# Reading an Interface Swap by Swap: A Two-Helix Minibinder on a UspA-Family Protein

## The starting design and how it sits

The target is a nucleotide-binding universal stress protein of the UspA family. The binder is a 76-residue minibinder. Every structure and every outcome below is a prediction model's reading of the interface, not a laboratory measurement.

Target sequence: MTSRTIVACGHGKSAEAALAWAIHRSRWIKDPMMLVHVVEKTTLVPGKVLPPERFDRAQDLLDAAAGKVREAVSGIDVRTQVITGDVVPSLVSHTDPDTLLVIGETGLAARAHSSWSIGVRVPARAAGPVAVIPSGVTPDRRGVVVGVDDTDECIRLAQTAAAEALATGQALHVIHAWRAPSMWLDSFPLDDEFIEDIAQAHRHLVDDILAALRREHPSLDITGQAVHGNAAQSLLQCDPLPALVVVGTRSKSPFERLLLGSVSRDVLLNLDAPAIIVPPVPAIHASPDNQDRASGSTRISL

Starting binder sequence: MEFSKEEYETFKREYNGMMRYIRNQLKRRKENFGWSDEHYDKRLAENIEIVNKYMKKHNPEIYEAFMKEKKKKKKR

A model of the two together, with the target as the first chain:
Amino acid sequence: MTSRTIVACGHGKSAEAALAWAIHRSRWIKDPMMLVHVVEKTTLVPGKVLPPERFDRAQDLLDAAAGKVREAVSGIDVRTQVITGDVVPSLVSHTDPDTLLVIGETGLAARAHSSWSIGVRVPARAAGPVAVIPSGVTPDRRGVVVGVDDTDECIRLAQTAAAEALATGQALHVIHAWRAPSMWLDSFPLDDEFIEDIAQAHRHLVDDILAALRREHPSLDITGQAVHGNAAQSLLQCDPLPALVVVGTRSKSPFERLLLGSVSRDVLLNLDAPAIIVPPVPAIHASPDNQDRASGSTRISL
Amino acid sequence: MEFSKEEYETFKREYNGMMRYIRNQLKRRKENFGWSDEHYDKRLAENIEIVNKYMKKHNPEIYEAFMKEKKKKKKR
Repeated sequence: MTSRTIVACGHGKSAEAALAWAIHRSRWIKDPMMLVHVVEKTTLVPGKVLPPERFDRAQDLLDAAAGKVREAVSGIDVRTQVITGDVVPSLVSHTDPDTLLVIGETGLAARAHSSWSIGVRVPARAAGPVAVIPSGVTPDRRGVVVGVDDTDECIRLAQTAAAEALATGQALHVIHAWRAPSMWLDSFPLDDEFIEDIAQAHRHLVDDILAALRREHPSLDITGQAVHGNAAQSLLQCDPLPALVVVGTRSKSPFERLLLGSVSRDVLLNLDAPAIIVPPVPAIHASPDNQDRASGSTRISL
Repeated sequence: MEFSKEEYETFKREYNGMMRYIRNQLKRRKENFGWSDEHYDKRLAENIEIVNKYMKKHNPEIYEAFMKEKKKKKKR
């Protein structure tokens, strides 16, 4: 559960969409809000301070955005901060488990499916949840959809999505997409009966998640399904189309700290709805035993 | 229908690997979801049956020999 919101503000439709989404959410979740704008330094002028007029324009942008927030949400605690530095590292440095960072992203046509966008790079490195808001979202979307797998994080991720759905008065739909494990199927022939038996085991995982969520949130409208197939497509193309998609990140590799799992990467590259990307809980102490268990946790989800 | 020692050892290794994976996975779910011992046992039995059914169907002679060895609980 986050208790603070940071919104990355700027010029253009994606930044406007992010602010509008955050304002709309704050009608239900009235957390303190920090509005930030990152002004990039040029690498050709090391050690130079930001010219005052650029700082003043950035501050004017933030003051205007703060005015919109205060008009829309009575009594909200809104603050502003101009940040100088590189955009992605600056935004990542403001993430933590208690803060929801809200950033905008261009629509699919304008973005050209780039994995270098801030909408992909920030969630890949964040220490806390990141809401990525595309511009041009179609109307008539409702409900929160969460994508879960069979990892240790699945119930925590589902509870995060449930809390968001409950707080915003929306239903929750749990999707577990799965594929037959390839590591031992190469040794044994594929069999329709076996696939159906595995499908049933995956439906049981969903049933167990739903039971846990219903115990914690008895008044929340919760449904779920197990899907044999593509996770990102299943999440983005639900009926009804979701108002919010929630997914986790998978990678905790000490050598590849900039990894997104395939599901979260595909959701972000094909994003047509607001999405919250939830990172795993950081390890407090990385012992050899803990490291070995973390390395082995990719077994079935691969 | 005979099978080699190598085929038997491969089967045994794969079967035991799957069982270890299933037990570890369900033990973690038991902890995360707060399952009773009874619910854990139910899910475990369901997953074991899936593997047993599949292995028996596709390698019946090796499966029967392996299960007979397990039933005897002999140490070698």

Two binder helices lie against helices and loops of the target. On helix 1, the binder's Phe33 packs among target residues Cys154, Ile155, Leu205, Asp208 and Ile209, while Met18 rests on Trp184. On helix 2, Tyr54 and Met55 meet the target's Phe188. Around these greasy contacts the target is acidic: the binder's Arg28 pairs with Asp152, Arg43 with Asp208, Lys53 with Glu193 and Asp197, and Lys57 with Asp191 and Glu193.

Each variant below is built on the current lead, which at first is this starting design.

## Arg29Ala + Glu46His + Ile50Phe

Arg29 is on binder helix 1; Glu46 and Ile50 are on helix 2. What happens if all three change at once?

The variant is predicted to bind far more weakly, so the starting design stays the current lead. In the lead, Arg29 packs on the target's Leu205, Glu46 hydrogen-bonds to His204, and Ile50 packs on Phe194 and Asp197. For the variant, the model settles on no trustworthy placement, so no new contacts can be read. Alanine is much shorter than arginine, and losing that reach may contribute, but three swaps arrive together and none can be singled out.

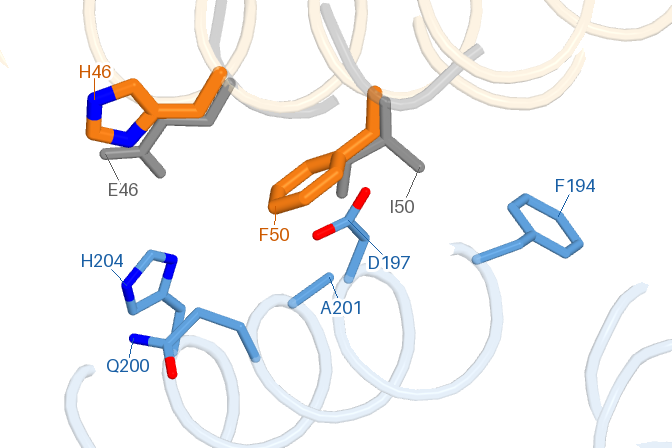
Close-up of Glu46His and Ile50Phe near target residues Phe194, Asp197, Gln200, Ala201 and His204, with the variant laid onto the earlier design's pose; old side chains are gray, new ones orange and the target's residues blue. Each close-up shows one of several predicted models, with close polar atoms joined by dashes; the text counts only contacts that most of the models share.

## Arg43Ser + Lys53Met

Both positions are on binder helix 2. Can it do without these two positive charges?

This variant ranks far lower, and the lead is unchanged. Arg43 packs on the target's His204 and forms a salt bridge with Asp208; Lys53 packs on Glu193 and forms salt bridges with Glu193 and Asp197. Again the variant has no reliable pose to inspect. The likely problem is charge: neither serine nor methionine can pair with those acids. Which loss matters more is left open.

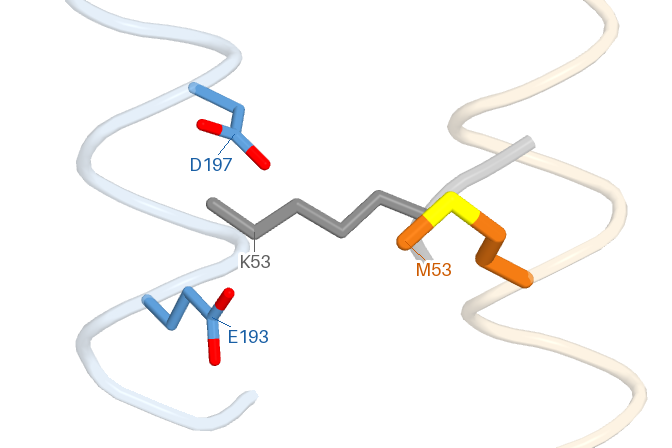
Close-up of Lys53Met near target residues Glu193 and Asp197.

## Gln25Lys + Met55Phe

Position 25 is on helix 1 and position 55 on helix 2. Does a lysine at the first and a phenylalanine at the second help or hurt?

The variant is predicted to bind more tightly and becomes the current lead, carrying both swaps forward. Gln25 had a hydrogen bond to the target's Asp150. Lys25 forms a salt bridge with that residue, and its side chain also hydrogen-bonds to the backbone of Leu302. Phe55 packs on Phe188, as Met55 did. Elsewhere, Phe33 loses its packing on Leu205. A positive charge facing Asp150 plausibly helps, though the gain belongs to the pair.

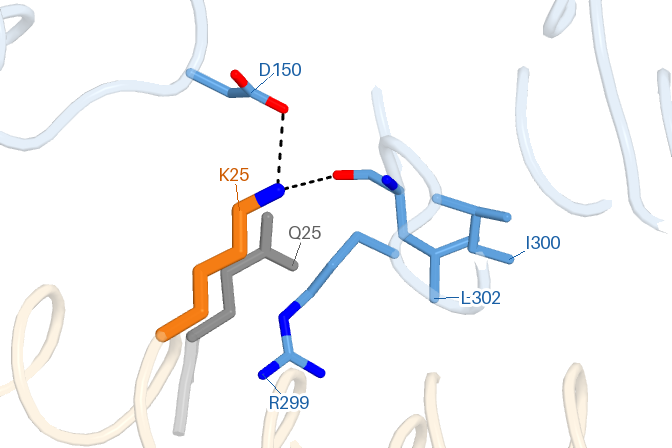
Close-up of Gln25Lys near target residues Asp150, Arg299, Ile300 and Leu302.

## Gly17Glu + Arg29Gln + Lys75Met

Gly17 and Arg29 are on helix 1, and Lys75 is in the loop near the binder's end. What do these three swaps do to the new lead?

The modelled interaction gets far weaker, and the lead stays. Positions 17 and 75 have no steady target contact before or after, and Gln29 still packs on Leu205 as Arg29 did. The changes appear nearby: Arg28 loses its salt bridge with Asp152, and Phe33 loses its backbone's hydrogen bond to Arg215 while regaining Leu205. These contacts don't account for so large a drop, nor do they show which swap causes it.

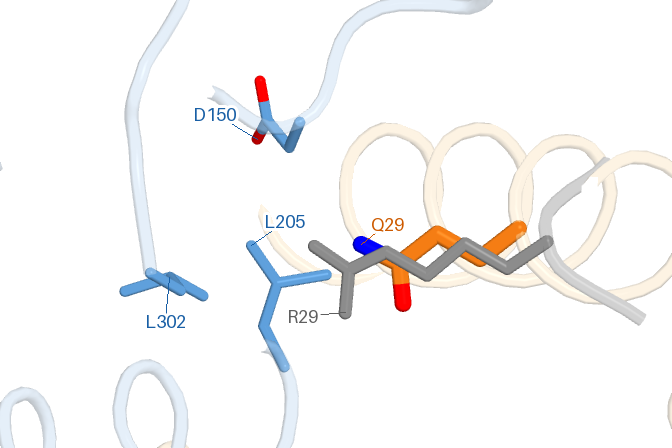
Close-up of Arg29Gln near target residues Asp150, Leu205 and Leu302.

## Arg23Lys + Tyr54Met

Arg23 is on helix 1, Tyr54 on helix 2. One swap keeps a positive charge; the other replaces an aromatic ring with a flexible chain. What follows?

The variant is expected to be a far weaker binder, and the lead holds. Position 23 touches nothing steadily in either version. Tyr54, however, hydrogen-bonds through its side chain to the backbone of the target's Phe188 and Pro189, and packs on Phe188 and Phe194. Met54 keeps the packing but has no hydroxyl, so losing the hydrogen bonds may be what hurts. The whole pose also shifts: Ile50 leaves Phe194, His58 loses its hydrogen bond to Asp191, and Phe33 gains Leu205.

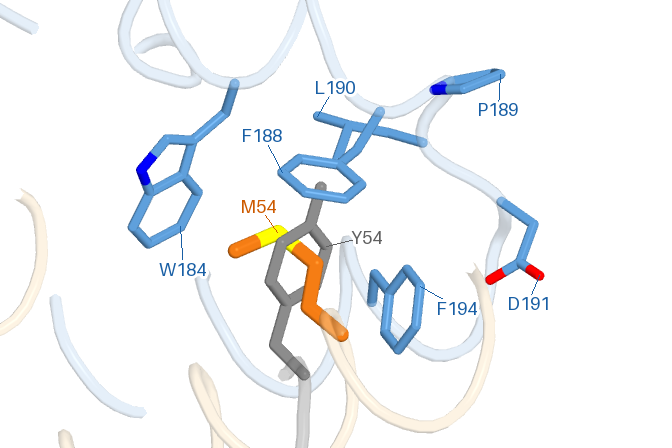
Close-up of Tyr54Met, in the variant with Arg23Lys, near target residues Trp184, Phe188, Pro189, Leu190, Asp191 and Phe194.

## Arg29Gln + Tyr54Met

Here the same helix 2 swap meets a different partner, Arg29Gln on helix 1. Does the new pairing change the result?

It ranks far lower than the lead, which remains in place. No dependable pose emerges, so the fate of Arg29's packing on Leu205 and of Tyr54's contacts with Phe188, Pro189 and Phe194 can't be read. Tyr54Met has now failed beside two different partners, which strengthens the suspicion against it. Arg29Gln has also been part of two large drops, so the blame may be shared.

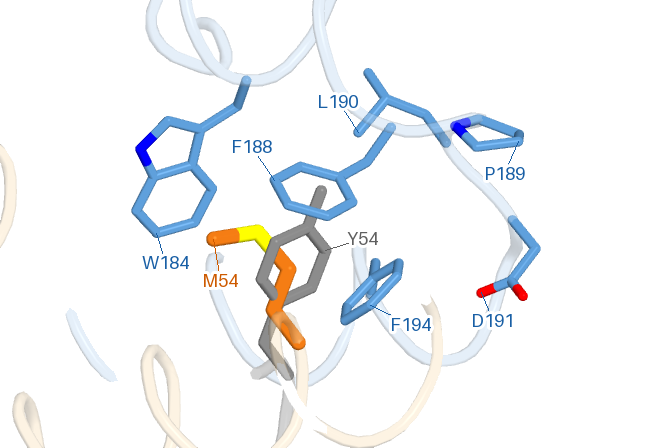
Close-up of Tyr54Met, in the variant with Arg29Gln, near target residues Trp184, Phe188, Pro189, Leu190, Asp191 and Phe194.

## Arg28Gly + Phe33Leu

Both positions are on helix 1. One swap removes a whole charged side chain, and the other trades an aromatic ring for a smaller greasy group. Is that too much to give up?

The variant ranks higher and becomes the current lead, with both swaps kept. Arg28 had packed on the target's Asp152 and formed a salt bridge with it; Gly28 only grazes that residue. Leu33 gives up Cys154 but still packs on Ile155, Asp208 and Ile209, and its backbone keeps the hydrogen bond to Arg215. His39 newly packs on Asp208. Leucine may simply fill this greasy spot well at a smaller size, but the contacts alone don't explain the gain.

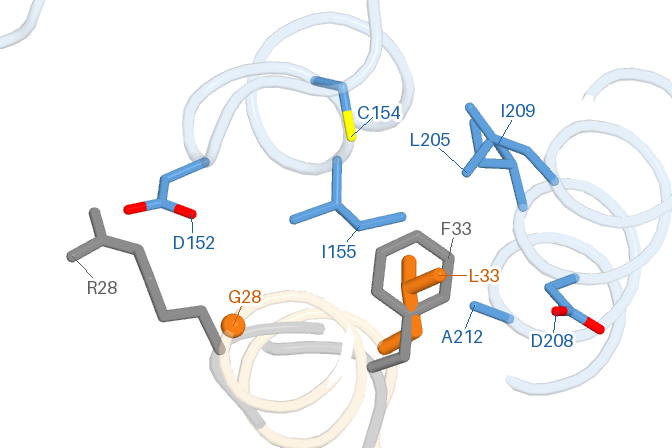
Close-up of Arg28Gly and Phe33Leu near target residues Asp152, Cys154, Ile155, Leu205, Asp208, Ile209 and Ala212.

## Arg20Leu + Trp35Tyr + Arg76Leu

Arg20 is on helix 1, Trp35 in the loop between the helices, and Arg76 at the binder's very end. How does the lead respond?

The modelled interaction gets stronger, and all three swaps carry forward in a new current lead. Positions 20 and 76 have no steady target contact either way. Trp35 packs on the target's Asp208; Tyr35 keeps that packing and adds a hydrogen bond to the same residue. Tyrosine's polar hydroxyl plausibly suits an acidic neighbor, yet the two leucines can't be excluded as contributors.

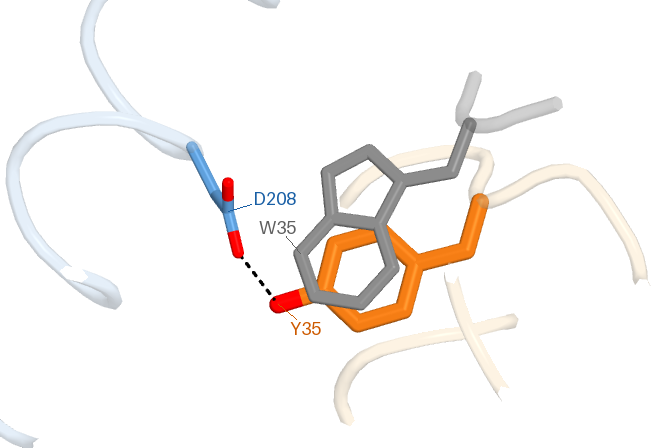
Close-up of Trp35Tyr near target residue Asp208.

## Asn32Ala + Ile48Lys

Asn32 is on helix 1, Ile48 on helix 2. What if the first loses its polar group and the second gains a charge?

The outcome is about the same, so the lead stays. Asn32's side chain hydrogen-bonds to the backbone of the target's Asp150 and packs on Asp152; Ala32 retains only the packing. Arg29 also loses its packing on Asp150 and its salt bridge with it. Position 48 has no steady contact in either version. The lost contacts seem to cost little here, unless the two swaps offset each other.

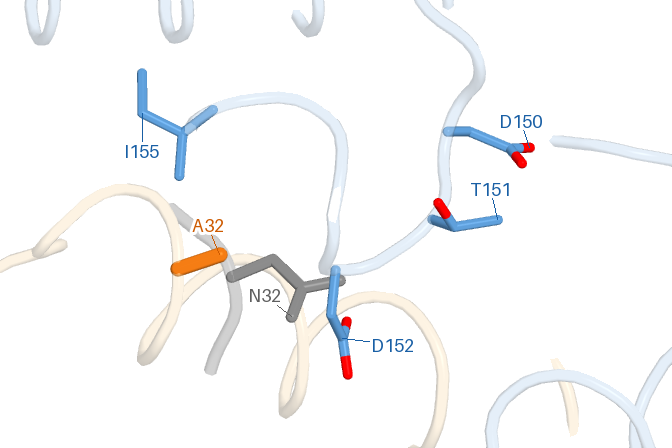
Close-up of Asn32Ala near target residues Asp150, Thr151, Asp152 and Ile155.

## Met18Arg + Arg43Gln

Met18 is on helix 1 and Arg43 on helix 2. One position gains a positive charge as the other loses one. Do they balance?

They don't: the variant is predicted to bind more weakly, and the lead is kept. Arg18 still packs on the target's Trp184, as Met18 did. Gln43 only skims His204 and Asp208, where Arg43 packed on the first and formed a salt bridge with the second. Ile22 also loses Leu302. Glutamine is polar but uncharged, so the missing salt bridge is a reasonable suspect, though Met18Arg may share the blame.

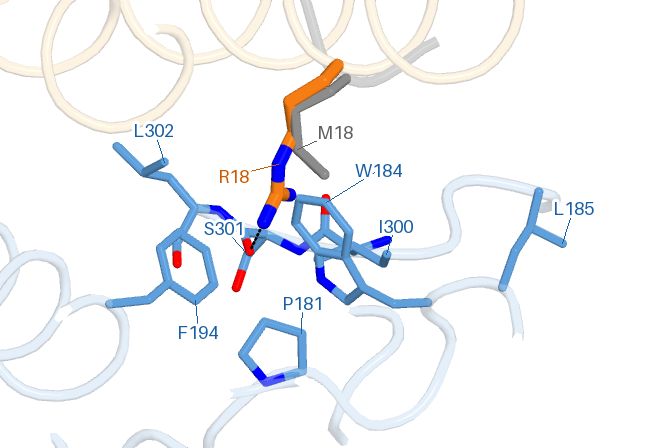
Close-up of Met18Arg near target residues Pro181, Trp184, Leu185, Phe194, Ile300, Ser301 and Leu302.

## Lys74Gly + Lys75Met

Both lysines are in the binder's terminal loop. Does removing their charges matter?

The variant ranks level with the lead, which stays. Neither position has a steady target contact before or after. Two contacts disappear elsewhere, Glu14 with Leu185 and Tyr21 with Ile300, without a visible penalty. Being away from the interface probably explains why these swaps matter so little.

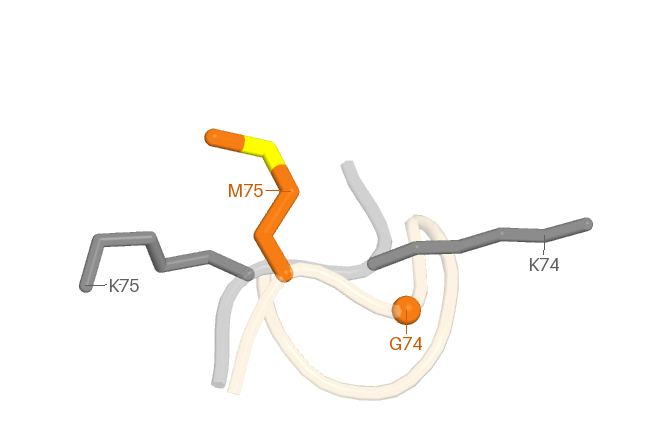
Close-up of Lys74Gly and Lys75Met, with no target residue close enough to be drawn.

## Phe11Ser + Arg29Gln + Asn47Ser

Phe11 and Arg29 are on helix 1, Asn47 on helix 2. What does this mix of smaller and neutral side chains do?

It is expected to be a weaker binder, so the lead is unchanged. Phe11 merely brushes the target's Phe188, and Ser11 merely brushes Ser187. Asn47's faint touches on Ala201 and Leu302 vanish with serine. Arg29 packs on Asp150 and Leu205 and forms a salt bridge with Asp150; Gln29 keeps only Leu205. Lost charge pairing may contribute, but the Asn32Ala variant lost the same salt bridge without falling behind, so the cause stays uncertain.

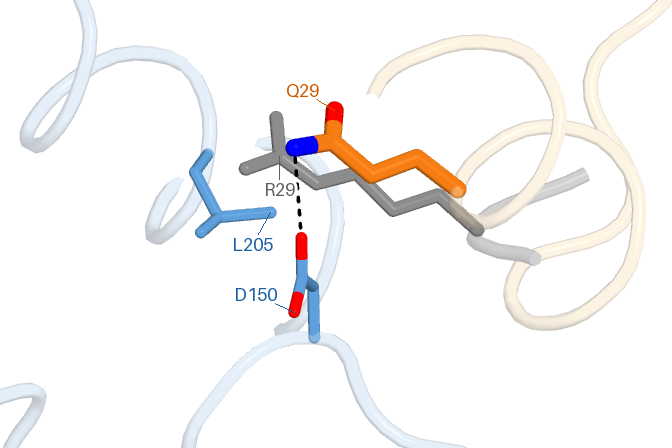
Close-up of Arg29Gln near target residues Asp150 and Leu205.

## Glu14Lys + Leu20Arg

Both positions are on helix 1. Glu14 reverses its charge, while position 20 returns to the arginine of the starting design. Which way does the balance tip?

Neither way: the prediction is roughly unchanged, and the lead stays. Glu14 packs on the target's Leu185 and Phe188. Lys14 keeps Phe188, drops Leu185, and its side chain hydrogen-bonds to the backbone of Ser187. Met18 gains Phe188, while Tyr54 loses its hydrogen bond to that residue's backbone. Position 20 still has no steady contact. Gains and losses may roughly cancel.

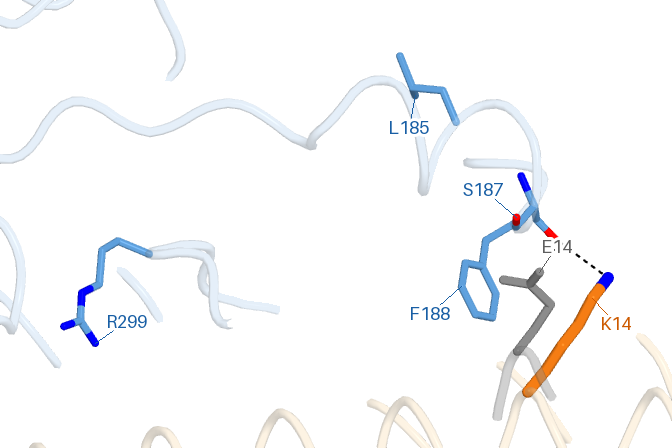
Close-up of Glu14Lys near target residues Leu185, Ser187, Phe188 and Arg299.

## Lys53Phe + Phe55Ile

Both positions are on helix 2. A charge gives way to an aromatic ring, and an aromatic ring to a branched chain. Does the helix tolerate the exchange?

The variant ranks far lower, and the lead stands. Phe53 still packs on the target's Glu193 but loses Lys53's salt bridges with Glu193 and Asp197. Ile55 only grazes Phe188, where Phe55 packed. His58 gains Phe188, but Glu14 loses it, Asn32 loses its hydrogen bond to the backbone of Asp150, and Tyr54 loses Pro189. An uncharged ring can't replace lysine beside two acids, which probably hurts; the share due to Phe55Ile is unknown.

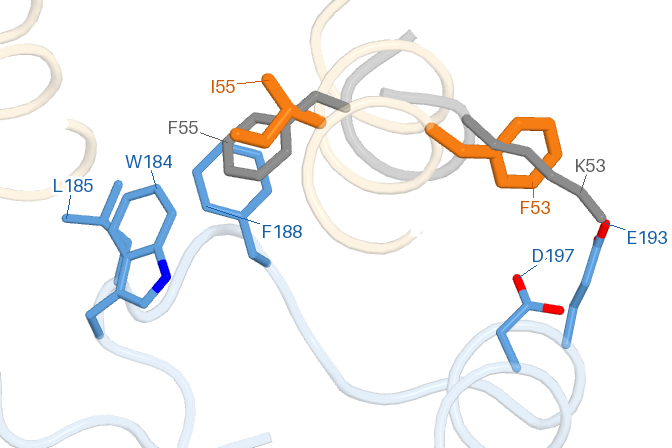
Close-up of Lys53Phe and Phe55Ile near target residues Trp184, Leu185, Phe188, Glu193 and Asp197.

## The best design

The overall best is the lead set by Arg20Leu + Trp35Tyr + Arg76Leu, which also carries Gln25Lys, Met55Phe, Arg28Gly and Phe33Leu. It is predicted to bind far more tightly than the starting design.

Best binder sequence: MEFSKEEYETFKREYNGMMLYIRNKLKGRKENLGYSDEHYDKRLAENIEIVNKYFKKHNPEIYEAFMKEKKKKKKL

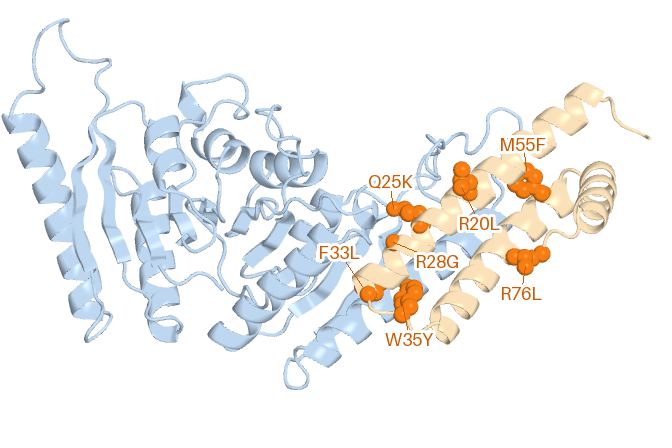
The whole final complex, with the target in pale blue, the binder in pale orange, and the side chains that differ from the starting design as orange spheres.

## What this target wants from a binder

The predictions favor positive charge on helix 2 facing the target's acids. Lys53, opposite Glu193 and Asp197, and Arg43, opposite Asp208, were each replaced by two different uncharged residues, and every such variant fell behind, though always with another swap present. On helix 1, Lys25 opposite Asp150 belongs to a pair that improved the prediction. Charge is not needed everywhere: Arg28 gave way to glycine in a variant that ranked higher.

Near Phe188, the predictions favor aromatic side chains. Tyr54 combines packing with hydrogen bonds to the target's backbone, and both variants with methionine there fell far behind. Phe55 is part of one gain, and replacing it with isoleucine is part of one large loss.

Leu33 suits the greasy patch at Ile155 and Ile209, and Tyr35 suits Asp208, each as part of an improved combination. Arg29 is best left alone: every variant that changed it ranked lower, though none changed it by itself.

Positions 14, 32, 74 and 75 look more forgiving, since variants altering them could hold level. What to avoid, above all, is uncharged residues at 43 and 53 and the loss of the tyrosine at 54.